The target is the 3-hydroxyacyl-[acyl-carrier-protein] dehydratase FabZ from Methylobacterium nodulans.

Target sequence: MEPDAMTETPTELGTADIMRVMELLPHRYPFLLVDRITAINGDDSCIGIKNVTINEPQFTGHFPAMPVFPGVLLVEGMAQTAGAICCAHKLQNNTKPSRVYLMTIDKVKFRKPVVPGDTVEYHMKKVSNRRFMWWFRGEAKVNGVLVAEAEIGAMLVTE

Starting minibinder sequence: SQAAVWSKQLGYFGYSREEFAVITERLLAITEKYGSENPDQVFEELIREREAEGYGDFARGLAQVLREMRPPNLLDAVEQLLSERRQ

Computed backbone of the complex, before any changes:
Amino acid sequence: MEPDAMTETPTELGTADIMRVMELLPHRYPFLLVDRITAINGDDSCIGIKNVTINEPQFTGHFPAMPVFPGVLLVEGMAQTAGAICCAHKLQNNTKPSRVYLMTIDKVKFRKPVVPGDTVEYHMKKVSNRRFMWWFRGEAKVNGVLVAEAEIGAMLVTE
Amino acid sequence: SQAAVWSKQLGYFGYSREEFAVITERLLAITEKYGSENPDQVFEELIREREAEGYGDFARGLAQVLREMRPPNLLDAVEQLLSERRQ
Repeated sequence: MEPDAMTETPTELGTADIMRVMELLPHRYPFLLVDRITAINGDDSCIGIKNVTINEPQFTGHFPAMPVFPGVLLVEGMAQTAGAICCAHKLQNNTKPSRVYLMTIDKVKFRKPVVPGDTVEYHMKKVSNRRFMWWFRGEAKVNGVLVAEAEIGAMLVTE
Repeated sequence: SQAAVWSKQLGYFGYSREEFAVITERLLAITEKYGSENPDQVFEELIREREAEGYGDFARGLAQVLREMRPPNLLDAVEQLLSERRQ
């Protein structure tokens, strides 16, 4: 399996490096919570990647004696990842980059803490959609171990 | 940014998929009553109705997103929001 999916085959899964992610999403430091995306299958599924480091600003308060990546930010990272592939899919159809509005969050479980030094994978899979509304199941994994999960519904606005 | 707009202008929703279905079906019914050409009346009625049930912030957020979309026909947009699409 080659990591470089530079649009060479019709069955090859797409990727988005940080520069592409920044083109697809308006989020910036300190609220851009996905570094790159791999295994992109249209707007249906993907794996977002977030490297968690000690120098992130939330750790000054969460928590001074024991840094733990906030669970709600894992959900936000899942939403950003899904939104990015939905935007990328729309751009292939000559629409402007979209805005993603998080509308619903369901079935949230936080199973294990995430700490600085962890690489988080957001495994995202579309479970349902309406024309302007998408629901995704997200699973956050560290070294293959499920650490959090949620079902996320968002509205996608394109121009 | 979209996340900043969400948290500042619309609130962080956090509602269930079931709750979303309820508000969108109410939105459809109200849109049918007032007509597509009267979006401000539709949104005001939705907000009034949903506020009585504790969902006023949700209704305001949904209205804001729909205004940003600027659909040429509100009824069509709401119907399409409720219908499932597969490629």

All structures and binding effects described here are computed predictions, not measurements.

The first mutant has histidine in place of Phe58, a residue in binder helix 4 that only grazes the target's Met103. The change is predicted to be harmful, and the starting design remains the current lead. No reliable binding pose emerges, so the new contacts are unknown. A more polar ring may be a poor fit beside methionine or within the binder's own fold.

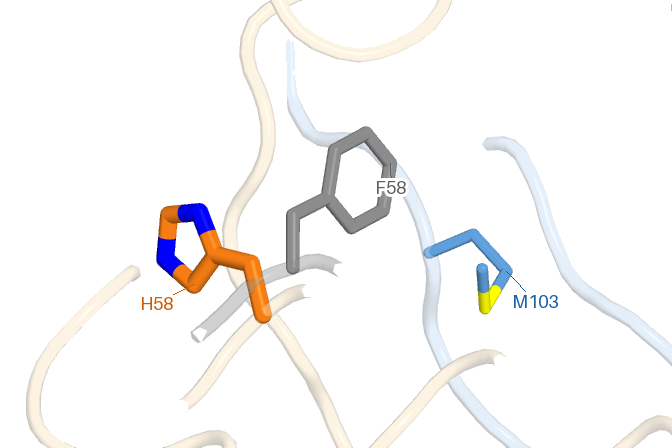
Histidine in place of Phe58 near target Met103, with the old side chain gray, the new one orange and the target's residues blue. Throughout, dashed lines are the polar contacts of just the one model drawn; the discussion ignores those that don't recur across predictions.

The next mutant combines leucine in place of Trp6 with valine in place of Tyr15. Trp6, in helix 1, rests against target Val100 and Tyr101, while loop residue Tyr15 pairs its backbone with target Ile105. Together the changes are predicted to be helpful, and both enter the current lead. The binder shifts, setting Leu6 against target Val72, Ile105, Val108 and Phe110, and the Val15 backbone hydrogen-bonds with target Met103 as well as Ile105. Leucine plausibly suits this hydrophobic patch, and valine favors an extended backbone, but this comparison cannot separate their effects.

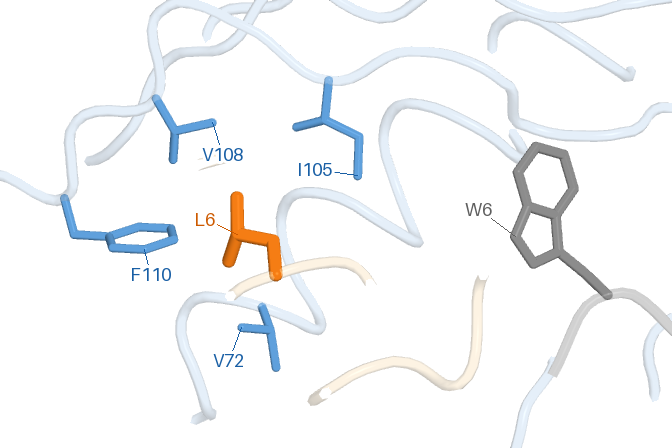
Leucine in place of Trp6, with the old binder laid onto the new pose, near target Val72, Ile105, Val108 and Phe110.

Valine in place of Gly14 adds a side chain where the binder loop only brushes target Leu102 and Met103. This is predicted to be helpful, and the mutant becomes the current lead. Val14 nestles against target Leu102, Met103 and Ile105, and binder Leu66 reaches target Met155, although helix 1 loses some contacts. The likely benefit is that valine covers nonpolar strand surface that glycine leaves open.

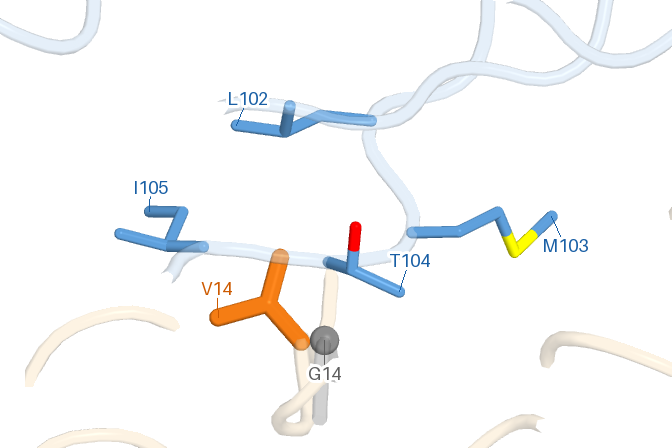
Valine in place of Gly14, beside target Leu102, Met103, Thr104 and Ile105.

Glutamate in place of Tyr12 comes together with phenylalanine in place of Leu66. In the current lead, loop residue Tyr12 has no consistent target contact, and Leu66 in helix 4 touches target Met155. The pair is predicted to be harmless but brings no gain, so neither change is kept. Phe66 retains the methionine contact, while Glu12 lies near the like charge of target Glu76. Added contacts from helix 1 to target Val72 and Val108 may offset any repulsion.

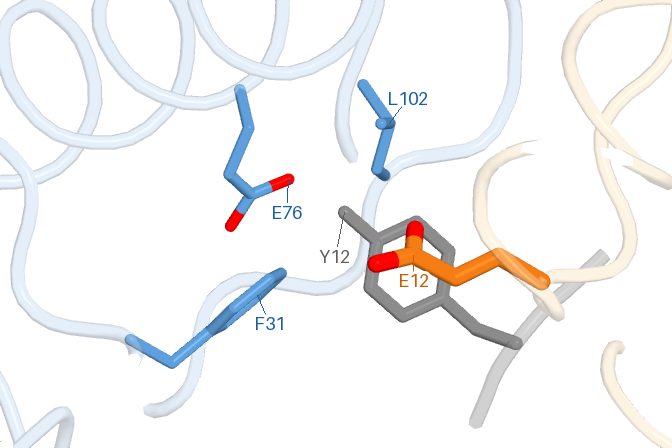
Glutamate in place of Tyr12, near target Phe31, Glu76 and Leu102.

Another mutant carries alanine in place of Val15 and isoleucine in place of Phe20. Val15 pairs through its backbone with target Met103 and Ile105, and Phe20, in helix 2, lies against target Met103, Thr104, Met133 and Trp135. The combination is predicted to be very harmful and is dropped. The mutant cannot be placed on the target with confidence. Alanine may hold the extended backbone less well, and isoleucine may fail to fill the aromatic ring's space; either or both could be responsible.

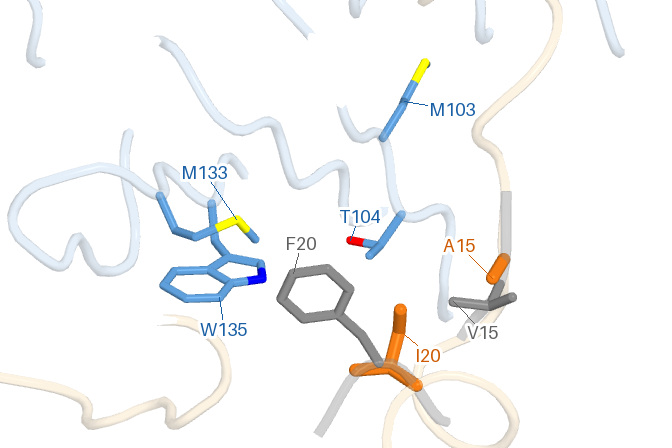
Isoleucine in place of Phe20 and alanine in place of Val15, with target Met103, Thr104, Met133 and Trp135.

Leucine in place of Asp76 alters a helix 5 position with no lasting hold on the target. The change is predicted to be harmless, with no advantage, and the current lead stands. Leu76 finds no steady partner either, which probably explains why removing the charge matters so little. Elsewhere, helix 1 gains contacts while helices 4 and 5 lose some.

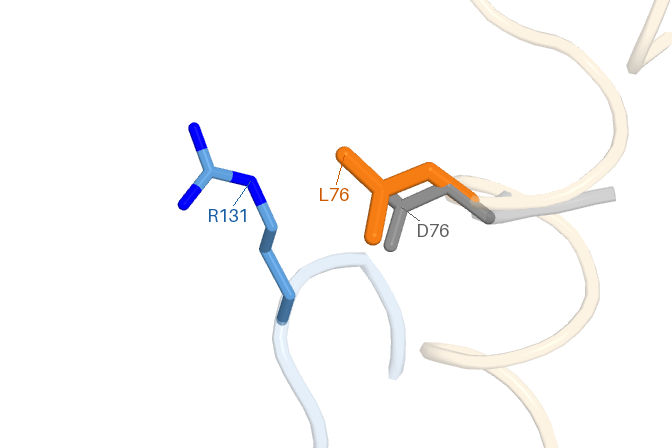
Leucine in place of Asp76, shown with target Arg131.

Also in helix 5, glutamate in place of Gln80 puts a charge on a residue that leans against target Arg131 and Phe132. The predicted effect is neutral, and the change is not retained. Glu80 touches the same residues without forming a salt bridge to the arginine, so it seems to act much like the similarly shaped glutamine.

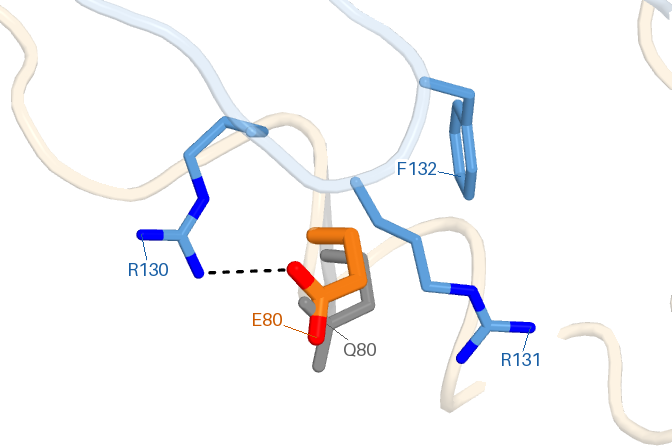
Glutamate in place of Gln80, near target Arg130, Arg131 and Phe132.

Valine in place of Arg85 shortens a helix 5 side chain that makes only glancing contact with target Arg130. This change is predicted to be helpful and joins the current lead. Val85 itself merely skims target Met133 and Trp135, but binder Glu84 gains a hydrogen bond to the backbone of target Arg131, and binder Ala77 and Leu62 meet target Phe132 and Met103, respectively. Some other contacts lapse. Removing a positive charge near the target's arginines may let helix 5 settle more favorably.

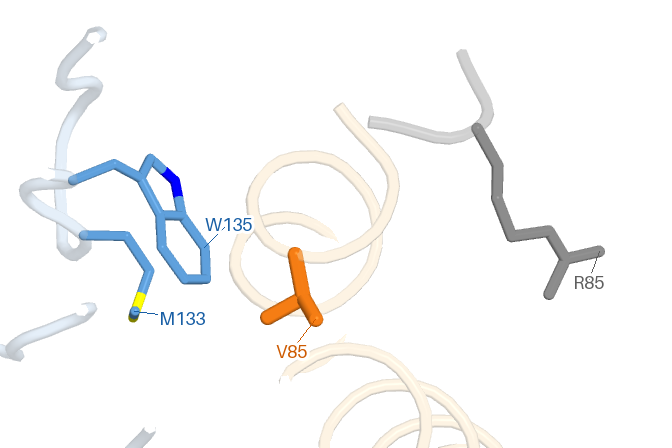
Valine in place of Arg85, with the old binder laid onto the new pose, near target Met133 and Trp135.

In helix 1, lysine in place of Gln9 replaces a residue that touches target Val72. It is predicted to be harmless, though no improvement, and Gln9 stays. Lys9 touches the same valine, presumably because both side chains offer a nonpolar stem.

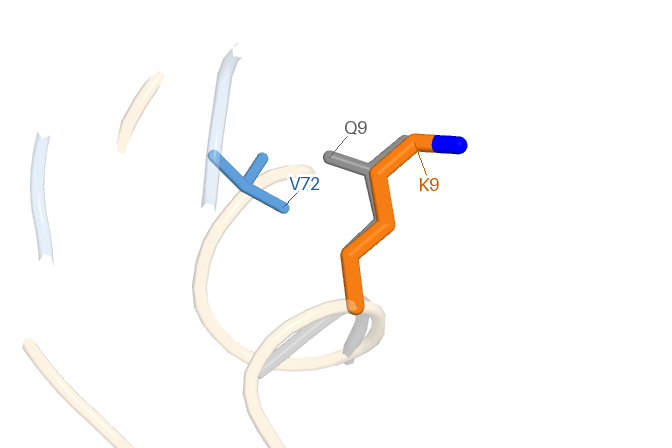
Lysine in place of Gln9, beside target Val72.

Tyrosine in place of Glu84 affects a helix 5 residue that lies along target Arg130 to Met133 and hydrogen-bonds to the backbone of Arg131, Phe132 and Met133 in that stretch. Predicted to be harmful, the change is set aside. Tyr84 keeps most of the packing but none of these hydrogen bonds, and binder Ala77 and Gln80 lose touch with target Phe132. A carboxylate can gather several backbone amides around it, which a bulky phenol probably cannot do here.

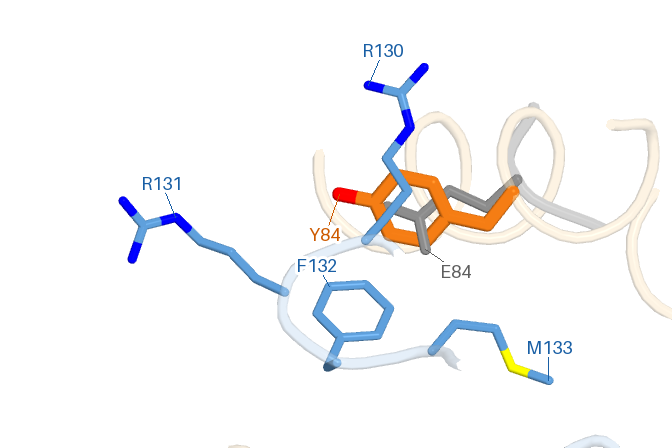
Tyrosine in place of Glu84, with target Arg130, Arg131, Phe132 and Met133.

Alanine in place of Arg17 trims a helix 2 residue that rests on target Trp135 and hydrogen-bonds through its backbone to target Asp106. This is predicted to be very harmful, so the current lead keeps arginine. Ala17 scarcely reaches target Thr104 and Asp106, and the binder moves. Its Tyr12 and Phe13 find new contacts, but its Val14 and Phe20 part from target Leu102 and Met103, respectively. The long arginine side chain lying against tryptophan likely helps fix the binder's position.

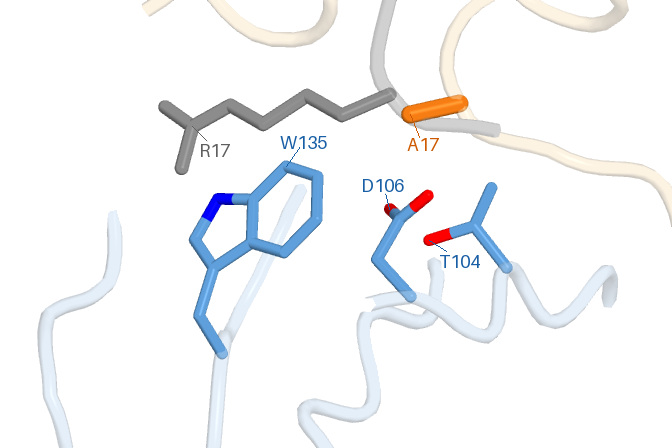
Alanine in place of Arg17, near target Thr104, Asp106 and Trp135.

Glutamate in place of Gln2 changes the start of helix 1, where glutamine touches target Val108 and hydrogen-bonds to its backbone. The change is predicted to be harmless and, lacking any benefit, is not carried forward. Glu2 has no stable target contact, suggesting that this peripheral hydrogen bond contributes little.

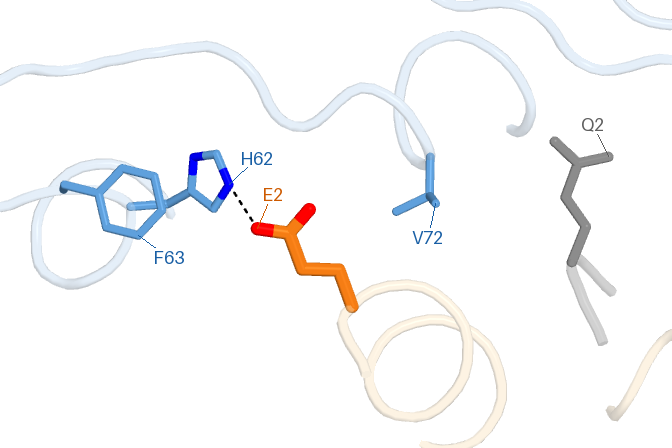
Glutamate in place of Gln2, with the old binder laid onto the new pose, shown with target His62, Phe63 and Val72.

Tryptophan in place of Leu6 restores the starting residue where leucine now sits against target Val72 and Ile105. The reversal is predicted to be harmful, and Leu6 remains. The pose shifts, with Trp6 lying against target Pro26, His27, Val100 and Tyr101 and hydrogen-bonding to that histidine. The large ring probably does not fit leucine's site, and its alternative contacts appear not to compensate. Because position 6 changes alone here, the result supports a contribution from leucine to the earlier paired gain.

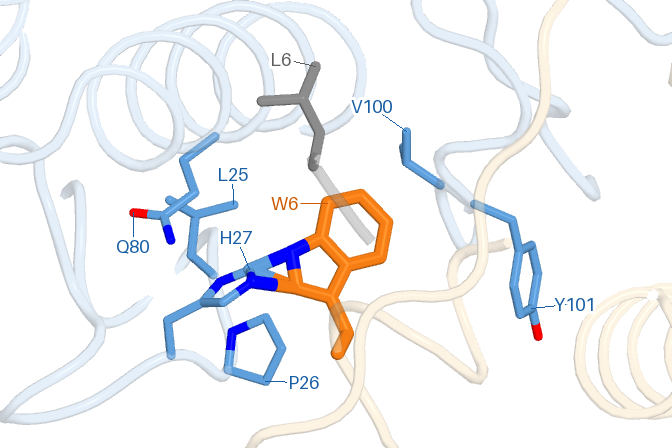
Tryptophan in place of Leu6, with the old binder laid onto the new pose, near target Pro26, His27, Val100 and Tyr101.

Arginine in place of Gln80 revisits a helix 5 position that touches target Phe132 in the current lead. The outcome is predicted to be neutral, and glutamine is retained. Arg80 lies against target Arg131 and Phe132 despite the neighboring positive charges. Since glutamate is also tolerated, charge seems unimportant here, perhaps because the side-chain tip can stay in water.

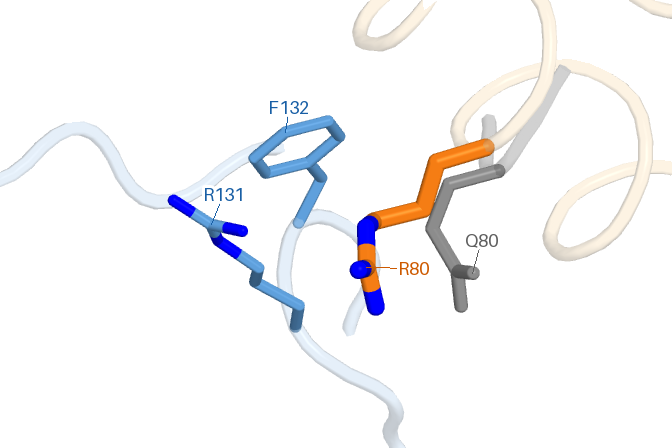
Arginine in place of Gln80, beside target Arg131 and Phe132.

Proline in place of Phe13 alters a loop residue in only marginal contact with target Leu102. The change is predicted to be helpful, making this mutant the current lead. Pro13 has equally little contact with that leucine, so the contacts do not explain the gain. Proline may stiffen the loop leading into binder Val14 and Val15.

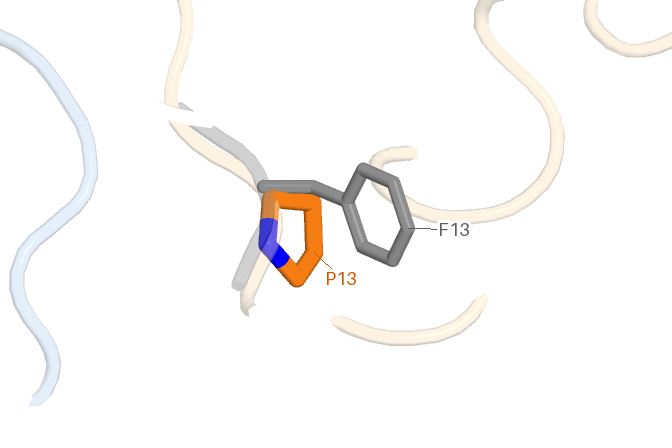
Proline in place of Phe13, with no target residue close enough to be drawn.

Tryptophan in place of Leu81 enlarges a helix 5 side chain seated among target Phe132, Met133 and Met155. It is predicted to be very harmful and is not adopted. Trp81 touches the same residues, while contact with target Met103 passes from binder Leu62 to Val65. These modest differences do not account for so large an effect, though the bigger ring may crowd a site suited to leucine.

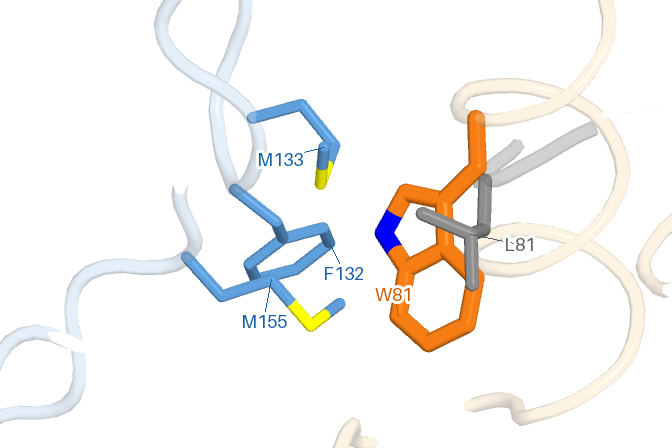
Tryptophan in place of Leu81, among target Phe132, Met133 and Met155.

The best design overall differs from the start by Leu6, Pro13, Val14, Val15 and Val85. Together these changes are predicted to be very helpful, and the interface is modeled with confidence.

Final sequence: SQAAVLSKQLGYPVVSREEFAVITERLLAITEKYGSENPDQVFEELIREREAEGYGDFARGLAQVLREMRPPNLLDAVEQLLSEVRQ

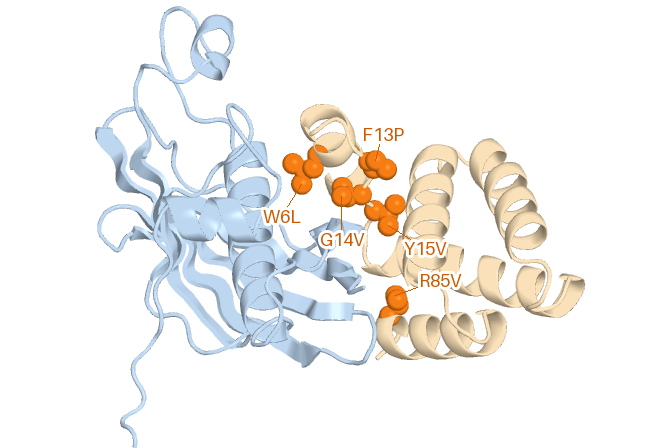
The whole final complex, with the target pale blue, the binder pale orange and the side chains that differ from the start as orange spheres.

The predictions favor a binder that pairs its backbone with the target strand at Met103 and Ile105 and surrounds that pairing with well-sized hydrophobic side chains. Binder Val15 supplies the hydrogen bonds, Val14 covers the strand, and Leu6 fits the patch around target Val72. Proline is preferred to phenylalanine at binder position 13, possibly for loop shape. Helix 2 is best served by Arg17 against target Trp135 and probably by aromatic Phe20, although the latter is tested only together with position 15. In helix 5, the models favor Leu81 against target Phe132, Met133 and Met155, a carboxylate at position 84 to engage the target backbone, and valine over arginine at position 85.

Binder positions 2, 9, 76 and 80 tolerate the changes tried without predicted benefit, as do 12 and 66 when changed together. The predictions argue against tryptophan at binder position 6 or 81, tyrosine at 84, histidine at 58, alanine at 17, and alanine at 15 combined with isoleucine at 20.